# Minibinder design against acylphosphatase

Target, acylphosphatase: MSDDERATSDDGRVRAHVHVTGRVQGVFYRASTRDAARERGVDGWVRNLDDGRVEAVFEGPGDAVEAMVEWCETGSPAASVEGVDVASEAPEGITGFEIRR

Starting minibinder: SLMDLMANMFYNEETRVFYLYIFDKEDDSVGFLITLYNVPESEVSLVRRIANEELEKYGRDAERLKERLEERFRSLGFEFETKVYEP

Folding the sequences together gives this model.
Amino acid sequence: MSDDERATSDDGRVRAHVHVTGRVQGVFYRASTRDAARERGVDGWVRNLDDGRVEAVFEGPGDAVEAMVEWCETGSPAASVEGVDVASEAPEGITGFEIRR
Amino acid sequence: SLMDLMANMFYNEETRVFYLYIFDKEDDSVGFLITLYNVPESEVSLVRRIANEELEKYGRDAERLKERLEERFRSLGFEFETKVYEP
């Protein structure tokens, strides 16, 4: 049981690195991302970039991370998402979900 | 510490939904969203004026600003919801 708790591809833990383009700042996109991630048990972080994009990392069960990436296409209520770029990365063992500065 | 609040406002002509985002100038992930439903185009300038008036008066007290906005929108018969975003 304890040996099975380490993340591997077989236990479904994945990491997605996401960049979101559009009207995604000043509309509570980051706060909504945090709430959505915490509701789904997804670890990681989200931040605003100086160029107007939102950057996020989602780490956790594969189906939950996929749901978060899909959620990014819509975002917060008044967000207008123009694009979501997704890259897969090896899990880093991050815990909790926070907004970064 | 004292907040210094700002607003972003968006009106969707197709859905007739008005989004009023009130946020902390130093941390724009903190504040609240009032979503007003079924707002006619003719009343958009009124909603903006109310938001600006209350922000000018209570722009350093998010809870009081929220209560004042809700009171005014309710008294005018607007249908709305409020979501609070905390640290």

All structures and binding effects here are computed predictions that still need testing in the laboratory.

## The binder's sheet and target F28

The first mutant combines F32Y and Y85F. Binder F32, on strand 3, only grazes target F28, while Y85, on strand 4, rests against target F28 and A31. The pair ranks worse than the starting design, which remains the baseline. Both new rings keep the old contacts, but binder L33 loses its packing against target P77. That loss may contribute, though it cannot be assigned to either mutation.

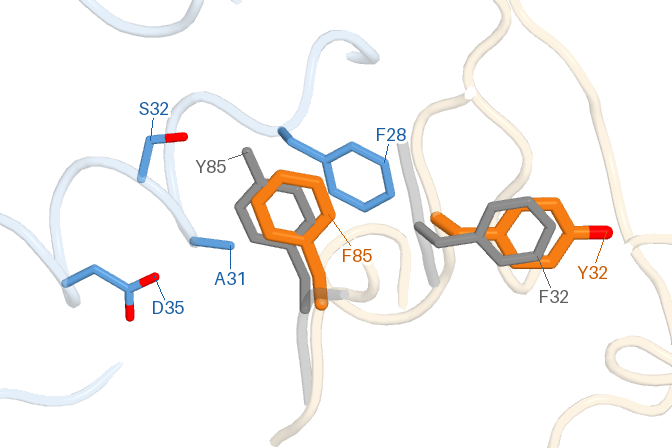
Y85F and F32Y near target F28, A31, S32 and D35, with old side chains in gray, new ones in orange and target residues in blue. Here and below, any dashes link polar atoms that lie close in one sampled model; the description keeps to bonds found in a majority of the models.

Next come Y21F and Y85G. Binder Y21, on strand 2, lies against target V27, F28 and A78 and hydrogen-bonds to the backbone of V27 and A78; binder Y85 covers target F28 and A31. This mutant is predicted to diminish binding greatly, and no reliable complex emerges. Removing a bonding hydroxyl and a whole side chain together may strip too much support from around target F28.

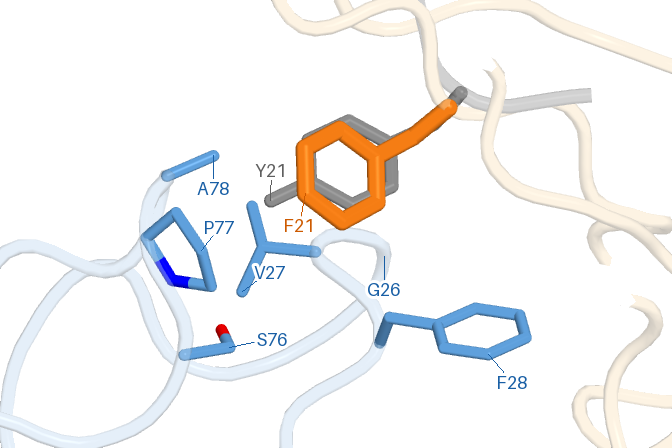
Y21F beside target V27, F28, P77 and A78.

G31K, L33V and E86K change three binder sites. G31 sits in a loop at the fringe of target F28, L33 meets target P77, and the backbone of E86 hydrogen-bonds to target R34. The mutant comes out far behind in the prediction, without a dependable binding pose. Added positive charge near an arginine-rich surface and a shorter side chain at 33 are both plausible causes.

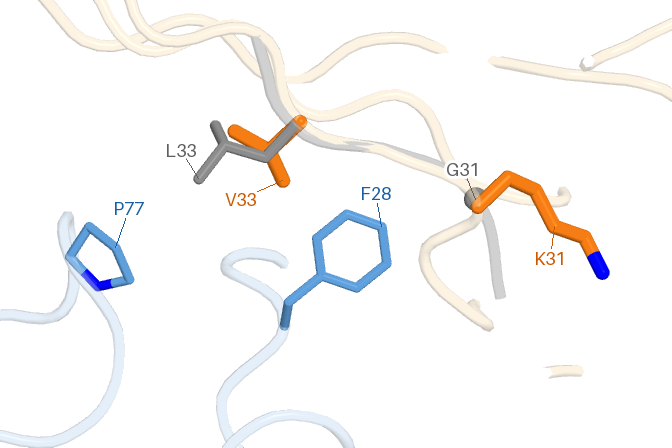
L33V and G31K, superimposed on the earlier design's pose, with target F28 and P77.

Y21I and Y85K replace the binder tyrosine bonded to the backbone of target V27 and A78 and the one lying on target F28 and A31. The combination ranks better and becomes the baseline. I21 gives up the hydrogen bonds but still packs against target V27 and F28. K85 keeps the tyrosine's contacts and adds a hydrogen bond to target S32 and a salt bridge to target D35. The gain could come from these polar links, from isoleucine's fit on a nonpolar patch, or both.

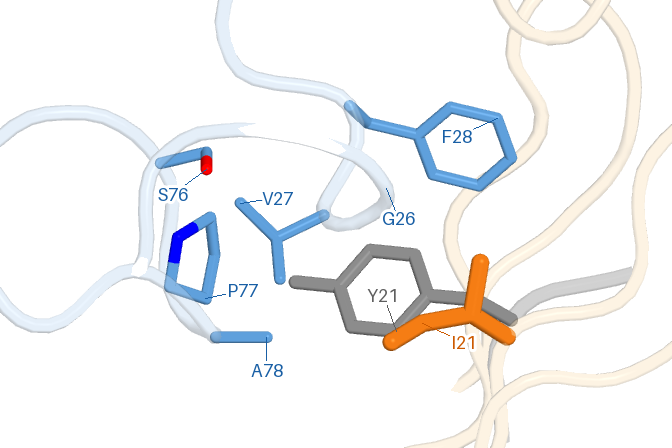
Y21I among target V27, F28, P77 and A78.

K85I and E86T follow, changing the binder lysine that reaches target F28, A31, S32 and D35 and the glutamate whose backbone bonds to target R34. Together they are computed to be favorable, and both carry forward. I85 retains only the packing on target F28, while T86 keeps the backbone bond. The contacts do not explain the gain, but the lysine's polar links appear dispensable.

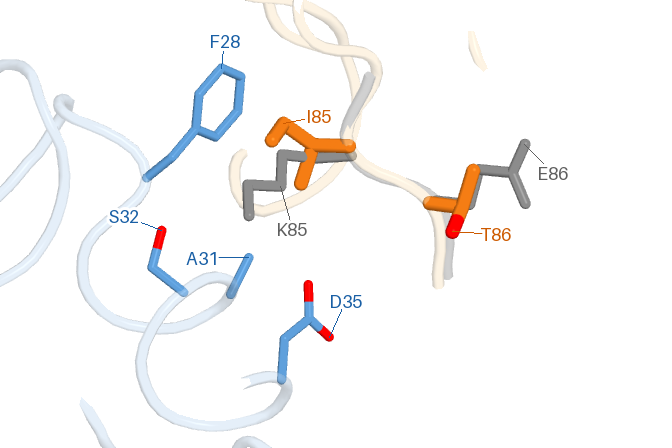
K85I and E86T with target F28, A31, S32 and D35.

## Around target R23, P77 and A78

F10Q is paired with T86W. Binder F10, on strand 1, lies against target R23 and V27, and T86 holds target R34 through its backbone. The mutant ranks far worse. Q10 still packs against target R23 and gains a hydrogen bond to it, but leaves V27; W86 preserves the backbone bond. A polar amide may be a poor exchange for the ring, although the bulky tryptophan could also carry a cost.

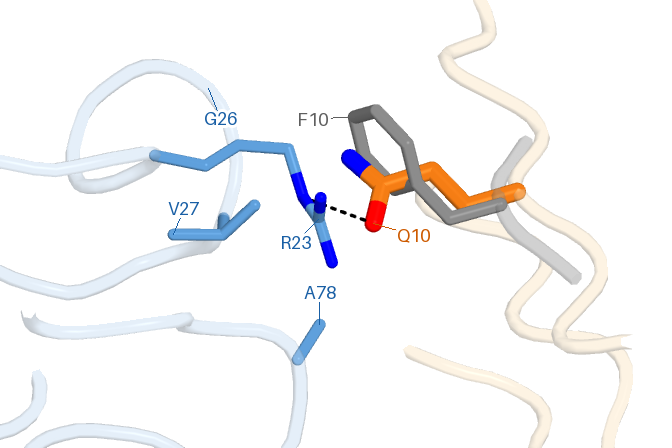
F10Q near target R23, G26, V27 and A78.

F10W enlarges the binder ring on target R23 and V27, while Y19L replaces the strand 2 tyrosine that covers target P77 and A78. The pair is predicted to be very harmful, and the binder can no longer be placed with confidence. Tryptophan may crowd its site, or leucine may lack the flat face that lets an aromatic ring stack on proline.

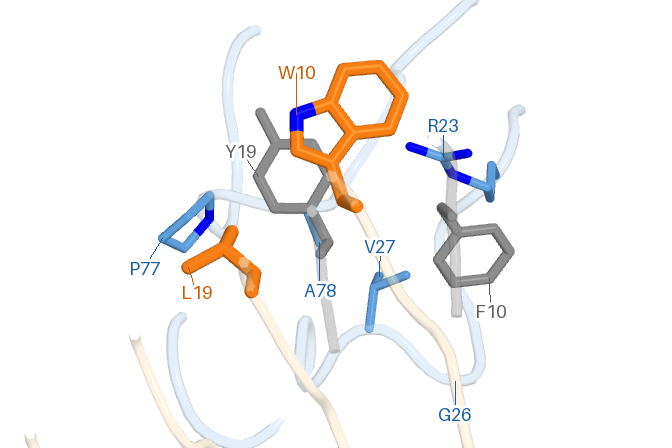
F10W and Y19L with target R23, V27, P77 and A78.

Another mutant joins Y19R, at that same contact with target P77 and A78, to I22Y, where binder I22 has only a glancing contact with target F28. It falls far behind the baseline in the prediction. R19 still meets both partners and Y22 stays marginal, so the contacts offer no clear cause. A flexible, charged side chain may suit this nonpolar patch poorly, or Y22 may disturb the binder's fold.

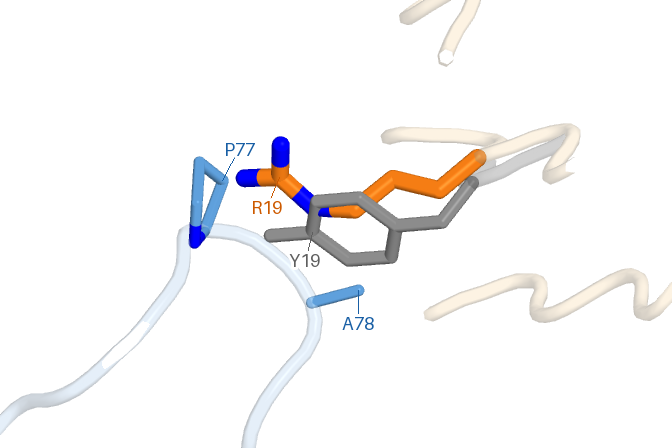
Y19R against target P77 and A78.

F10R and F23Y alter two binder phenylalanines, F10 on target R23 and V27 and F23, in strand 2, on target F28. The result is computed to be strongly unfavorable. Y23 keeps its packing, but R10 loses target V27 and brings a positive charge close to target R23. Repulsion and lost nonpolar contact are likely contributors, though the new hydroxyl at 23 is not tested separately.

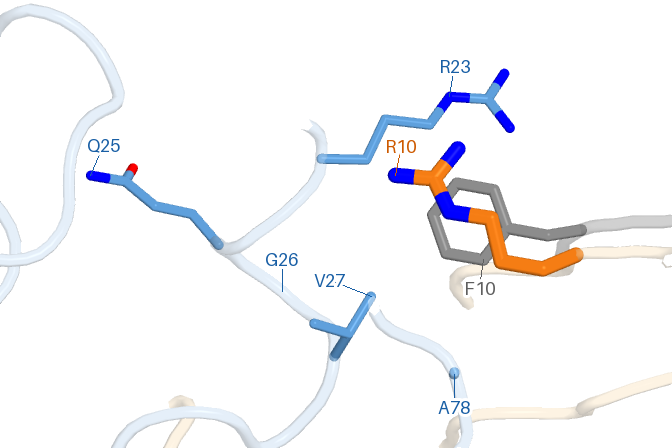
F10R beside target R23, Q25, G26 and V27.

Y19M comes with G31A, changing the binder ring over target P77 and A78 and the loop glycine at the edge of target F28. This mutant ranks far worse and yields no trustworthy pose. Loss of the ring could be responsible, as could a loop that needs glycine's backbone freedom.

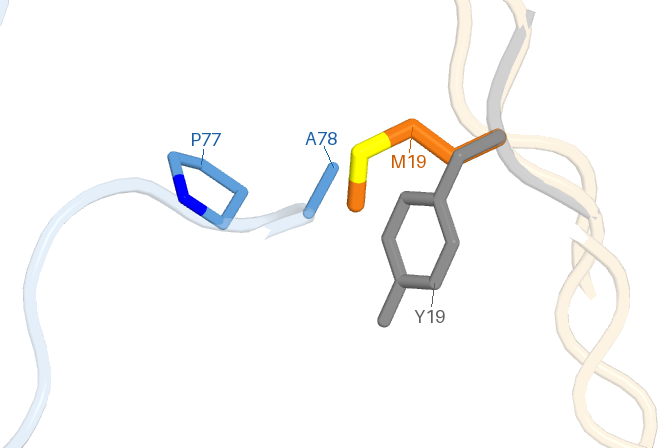
Y19M, overlaid on the earlier design's pose, with target P77 and A78.

Y19K and L33G act on the same target proline: binder Y19 touches target P77 and A78, and in this baseline L33 spans target F28 and P77. The mutations are predicted to diminish binding sharply. No convincing complex forms, perhaps because P77 loses both of its nonpolar partners. Glycine also tends to destabilize a strand.

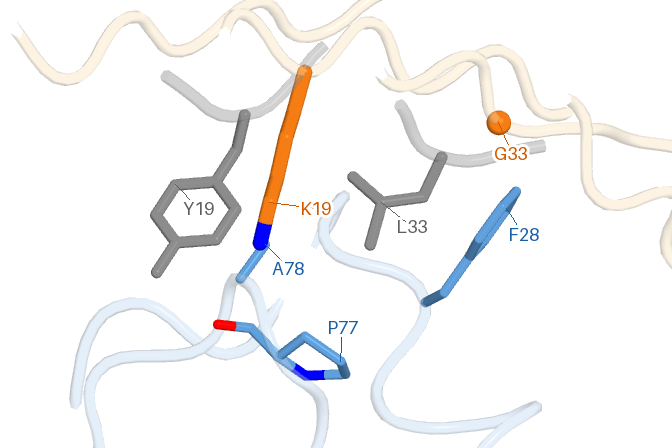
Y19K and L33G near target F28, P77 and A78.

## Target F28 and its flanks

I21Y and I85Y restore the binder's original tyrosines, where I21 contacts target V27 and F28 and I85 contacts F28 alone. The double reversion ranks far worse than the baseline. Yet Y21 regains its hydrogen bonds to the backbone of target V27 and A78, and Y85 again reaches target A31. The contacts do not account for this, and extra hydrogen bonds evidently need not improve a design.

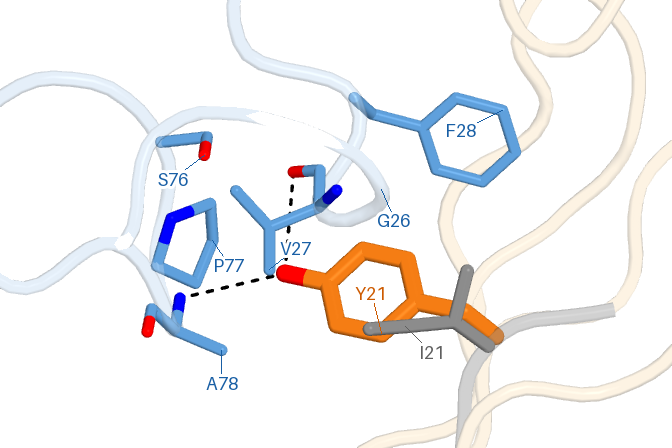
I21Y among target V27, F28, P77 and A78.

F23K and P87L replace a binder ring lying on target F28 and the terminal proline, which just brushes target R34. The pair is computed to be highly unfavorable. K23 still touches target F28, but L87 finds no stable partner. Binder T86 loses its bond to target R34, while binder D28 gains packing on target R30. Either the missing aromatic contact or a loosened tail could explain the drop.

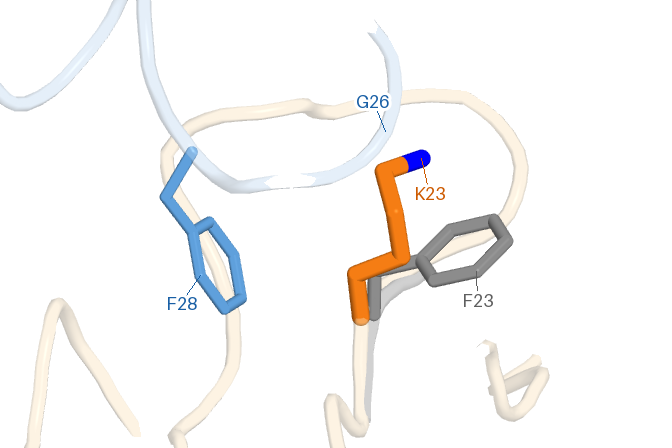
F23K next to target G26 and F28.

Y19M returns, now with V30A and P87N. Binder Y19 covers target P77 and A78, whereas V30 and P87 only skim target F28 and R34, respectively. The prediction puts this mutant far behind. M19 keeps both partners, A30 stays peripheral, and N87 lightly touches target R34 and I99. Every replacement of Y19 so far belongs to a much poorer mutant, which suggests that the tyrosine matters, although it is never changed alone.

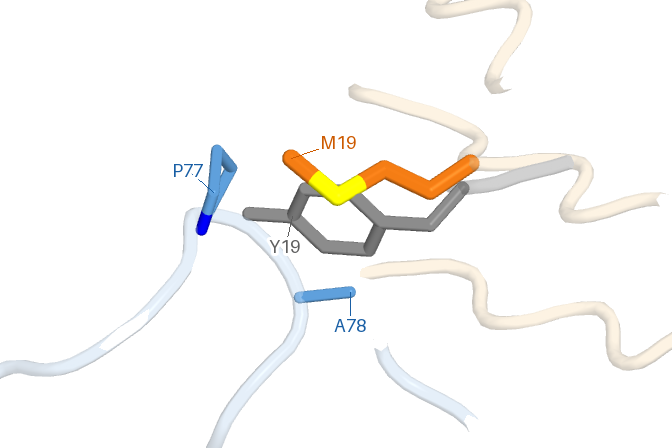
Y19M against target P77 and A78.

F10Y, S29A and I85Y are made together. Binder F10 sits on target R23 and V27, loop residue S29 lies loosely by target F28, R30, A31 and I99, and I85 touches target F28. The trio is predicted to boost binding and becomes the baseline. Y10 keeps both partners, A29 remains marginal, Y85 adds target A31, and binder I21 now reaches target A78. Broader packing is a plausible reason, with no single mutation isolated. Because Y85 is accommodated here, I21Y looks the likelier liability in the earlier double reversion.

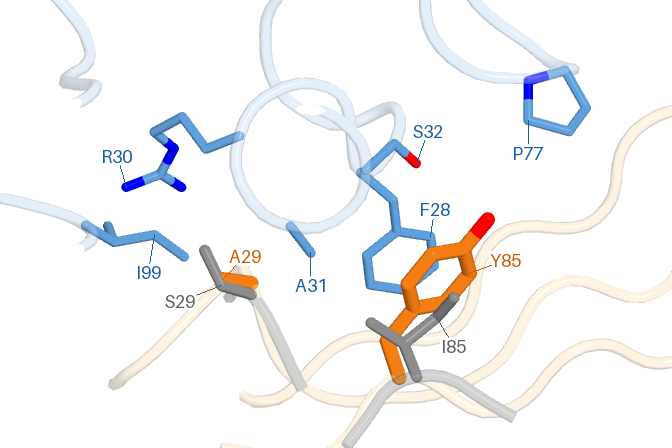
I85Y and S29A with target F28, R30, A31, S32 and I99.

Y10N and F23W shrink the binder side chain on target R23 and V27 and enlarge the one on target F28. The mutant ranks worse. W23 maintains its packing, but N10 hardly reaches target R23, and binder N8 loses its hydrogen bond to the backbone of target G26. This fits a preference for a phenylalanine-sized ring at position 10, though W23 may share the cost.

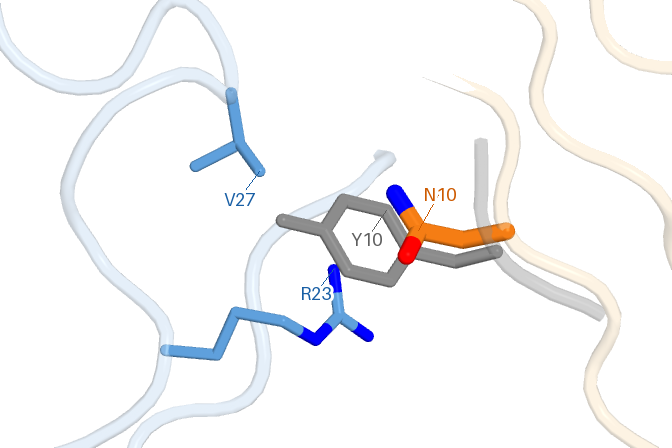
Y10N near target R23 and V27.

## The binder loop facing target R30

D28Y and T86Q change a binder aspartate that forms a salt bridge with target R30 and the threonine whose backbone bonds to target R34. They are predicted to be harmful. Q86 keeps the backbone bond, while Y28 makes only slight contact with target F28 and R30. Losing the salt bridge with nothing in its place is the likelier cause.

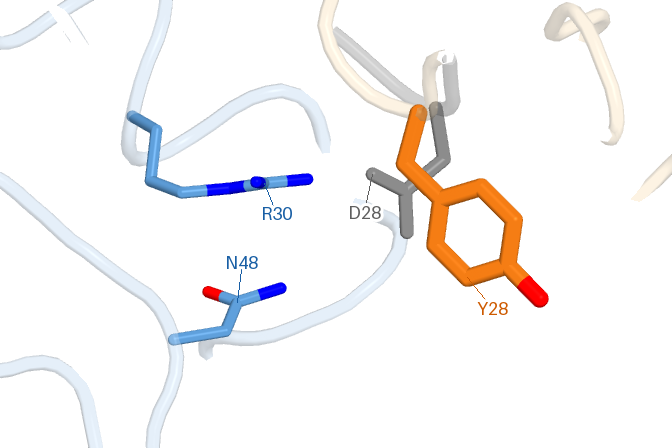
D28Y beside target R30 and N48.

D28P and A29D change that same binder aspartate, paired with target R30, and the adjacent alanine, which sits loosely near target F28, R30, A31 and I99. This mutant comes out ahead in the prediction and becomes the baseline. P28 has little contact with the target, but D29 packs against target R30 and I99 and forms salt bridges with target R30 and R101. The negative charge seems better placed at 29, where it reaches both arginines, and proline may help by stiffening the loop.

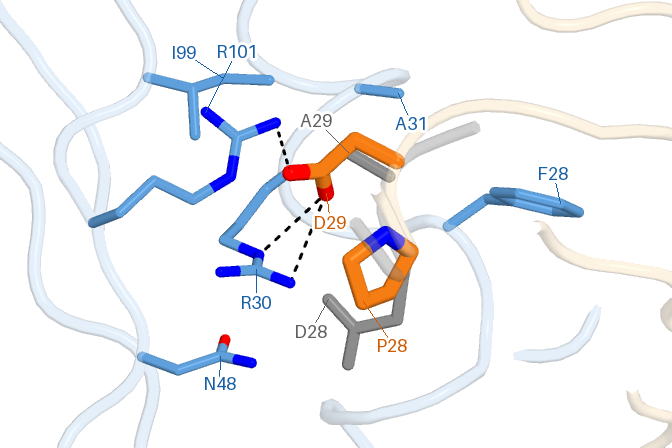
A29D and D28P with target F28, R30, I99 and R101.

## The whole interface

The best design is this last baseline, which ranks far better than the start. It carries F10Y, Y21I, D28P, S29D and E86T, with position 85 back at tyrosine.

Final sequence: SLMDLMANMYYNEETRVFYLIIFDKEDPDVGFLITLYNVPESEVSLVRRIANEELEKYGRDAERLKERLEERFRSLGFEFETKVYTP

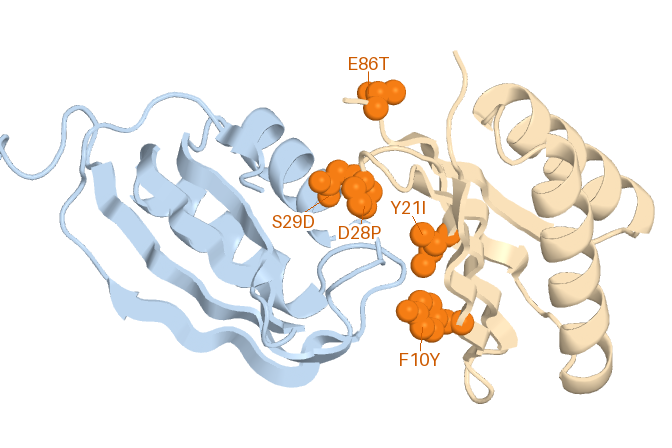
The final complex, with the target in pale blue, the binder in pale orange and side chains that differ from the start as orange spheres.

The predictions favor a largely nonpolar binder sheet gathered around target F28. Binder I21 covers target V27, F28 and A78, F23 sets a ring against target F28, and L33 bridges target F28 and P77. On the flanks, they favor tyrosine at binder position 19, over target P77 and A78, and phenylalanine or tyrosine at 10, against target R23. Position 85 is more permissive, with lysine, isoleucine and tyrosine each appearing in an improved mutant; the final Y85 lies on target F28 and A31 and hydrogen-bonds to S32.

At the rim, the predictions favor acidic loop residues facing the target's arginines: binder D29 pairs with target R30 and R101, and binder D27 also pairs with R101. Hydrogen bonds from binder N8 to the backbone of target G26, and from the backbone of binder T86 to target R34, complete the interface.

Since mutations always come in groups here, the cautions are inferences. The predictions argue against positive charge next to target R23, removing the rings at binder positions 10, 19 or 23, shortening binder L33, restoring tyrosine at 21 for its hydrogen bonds, and leaving target R30 without an acidic partner.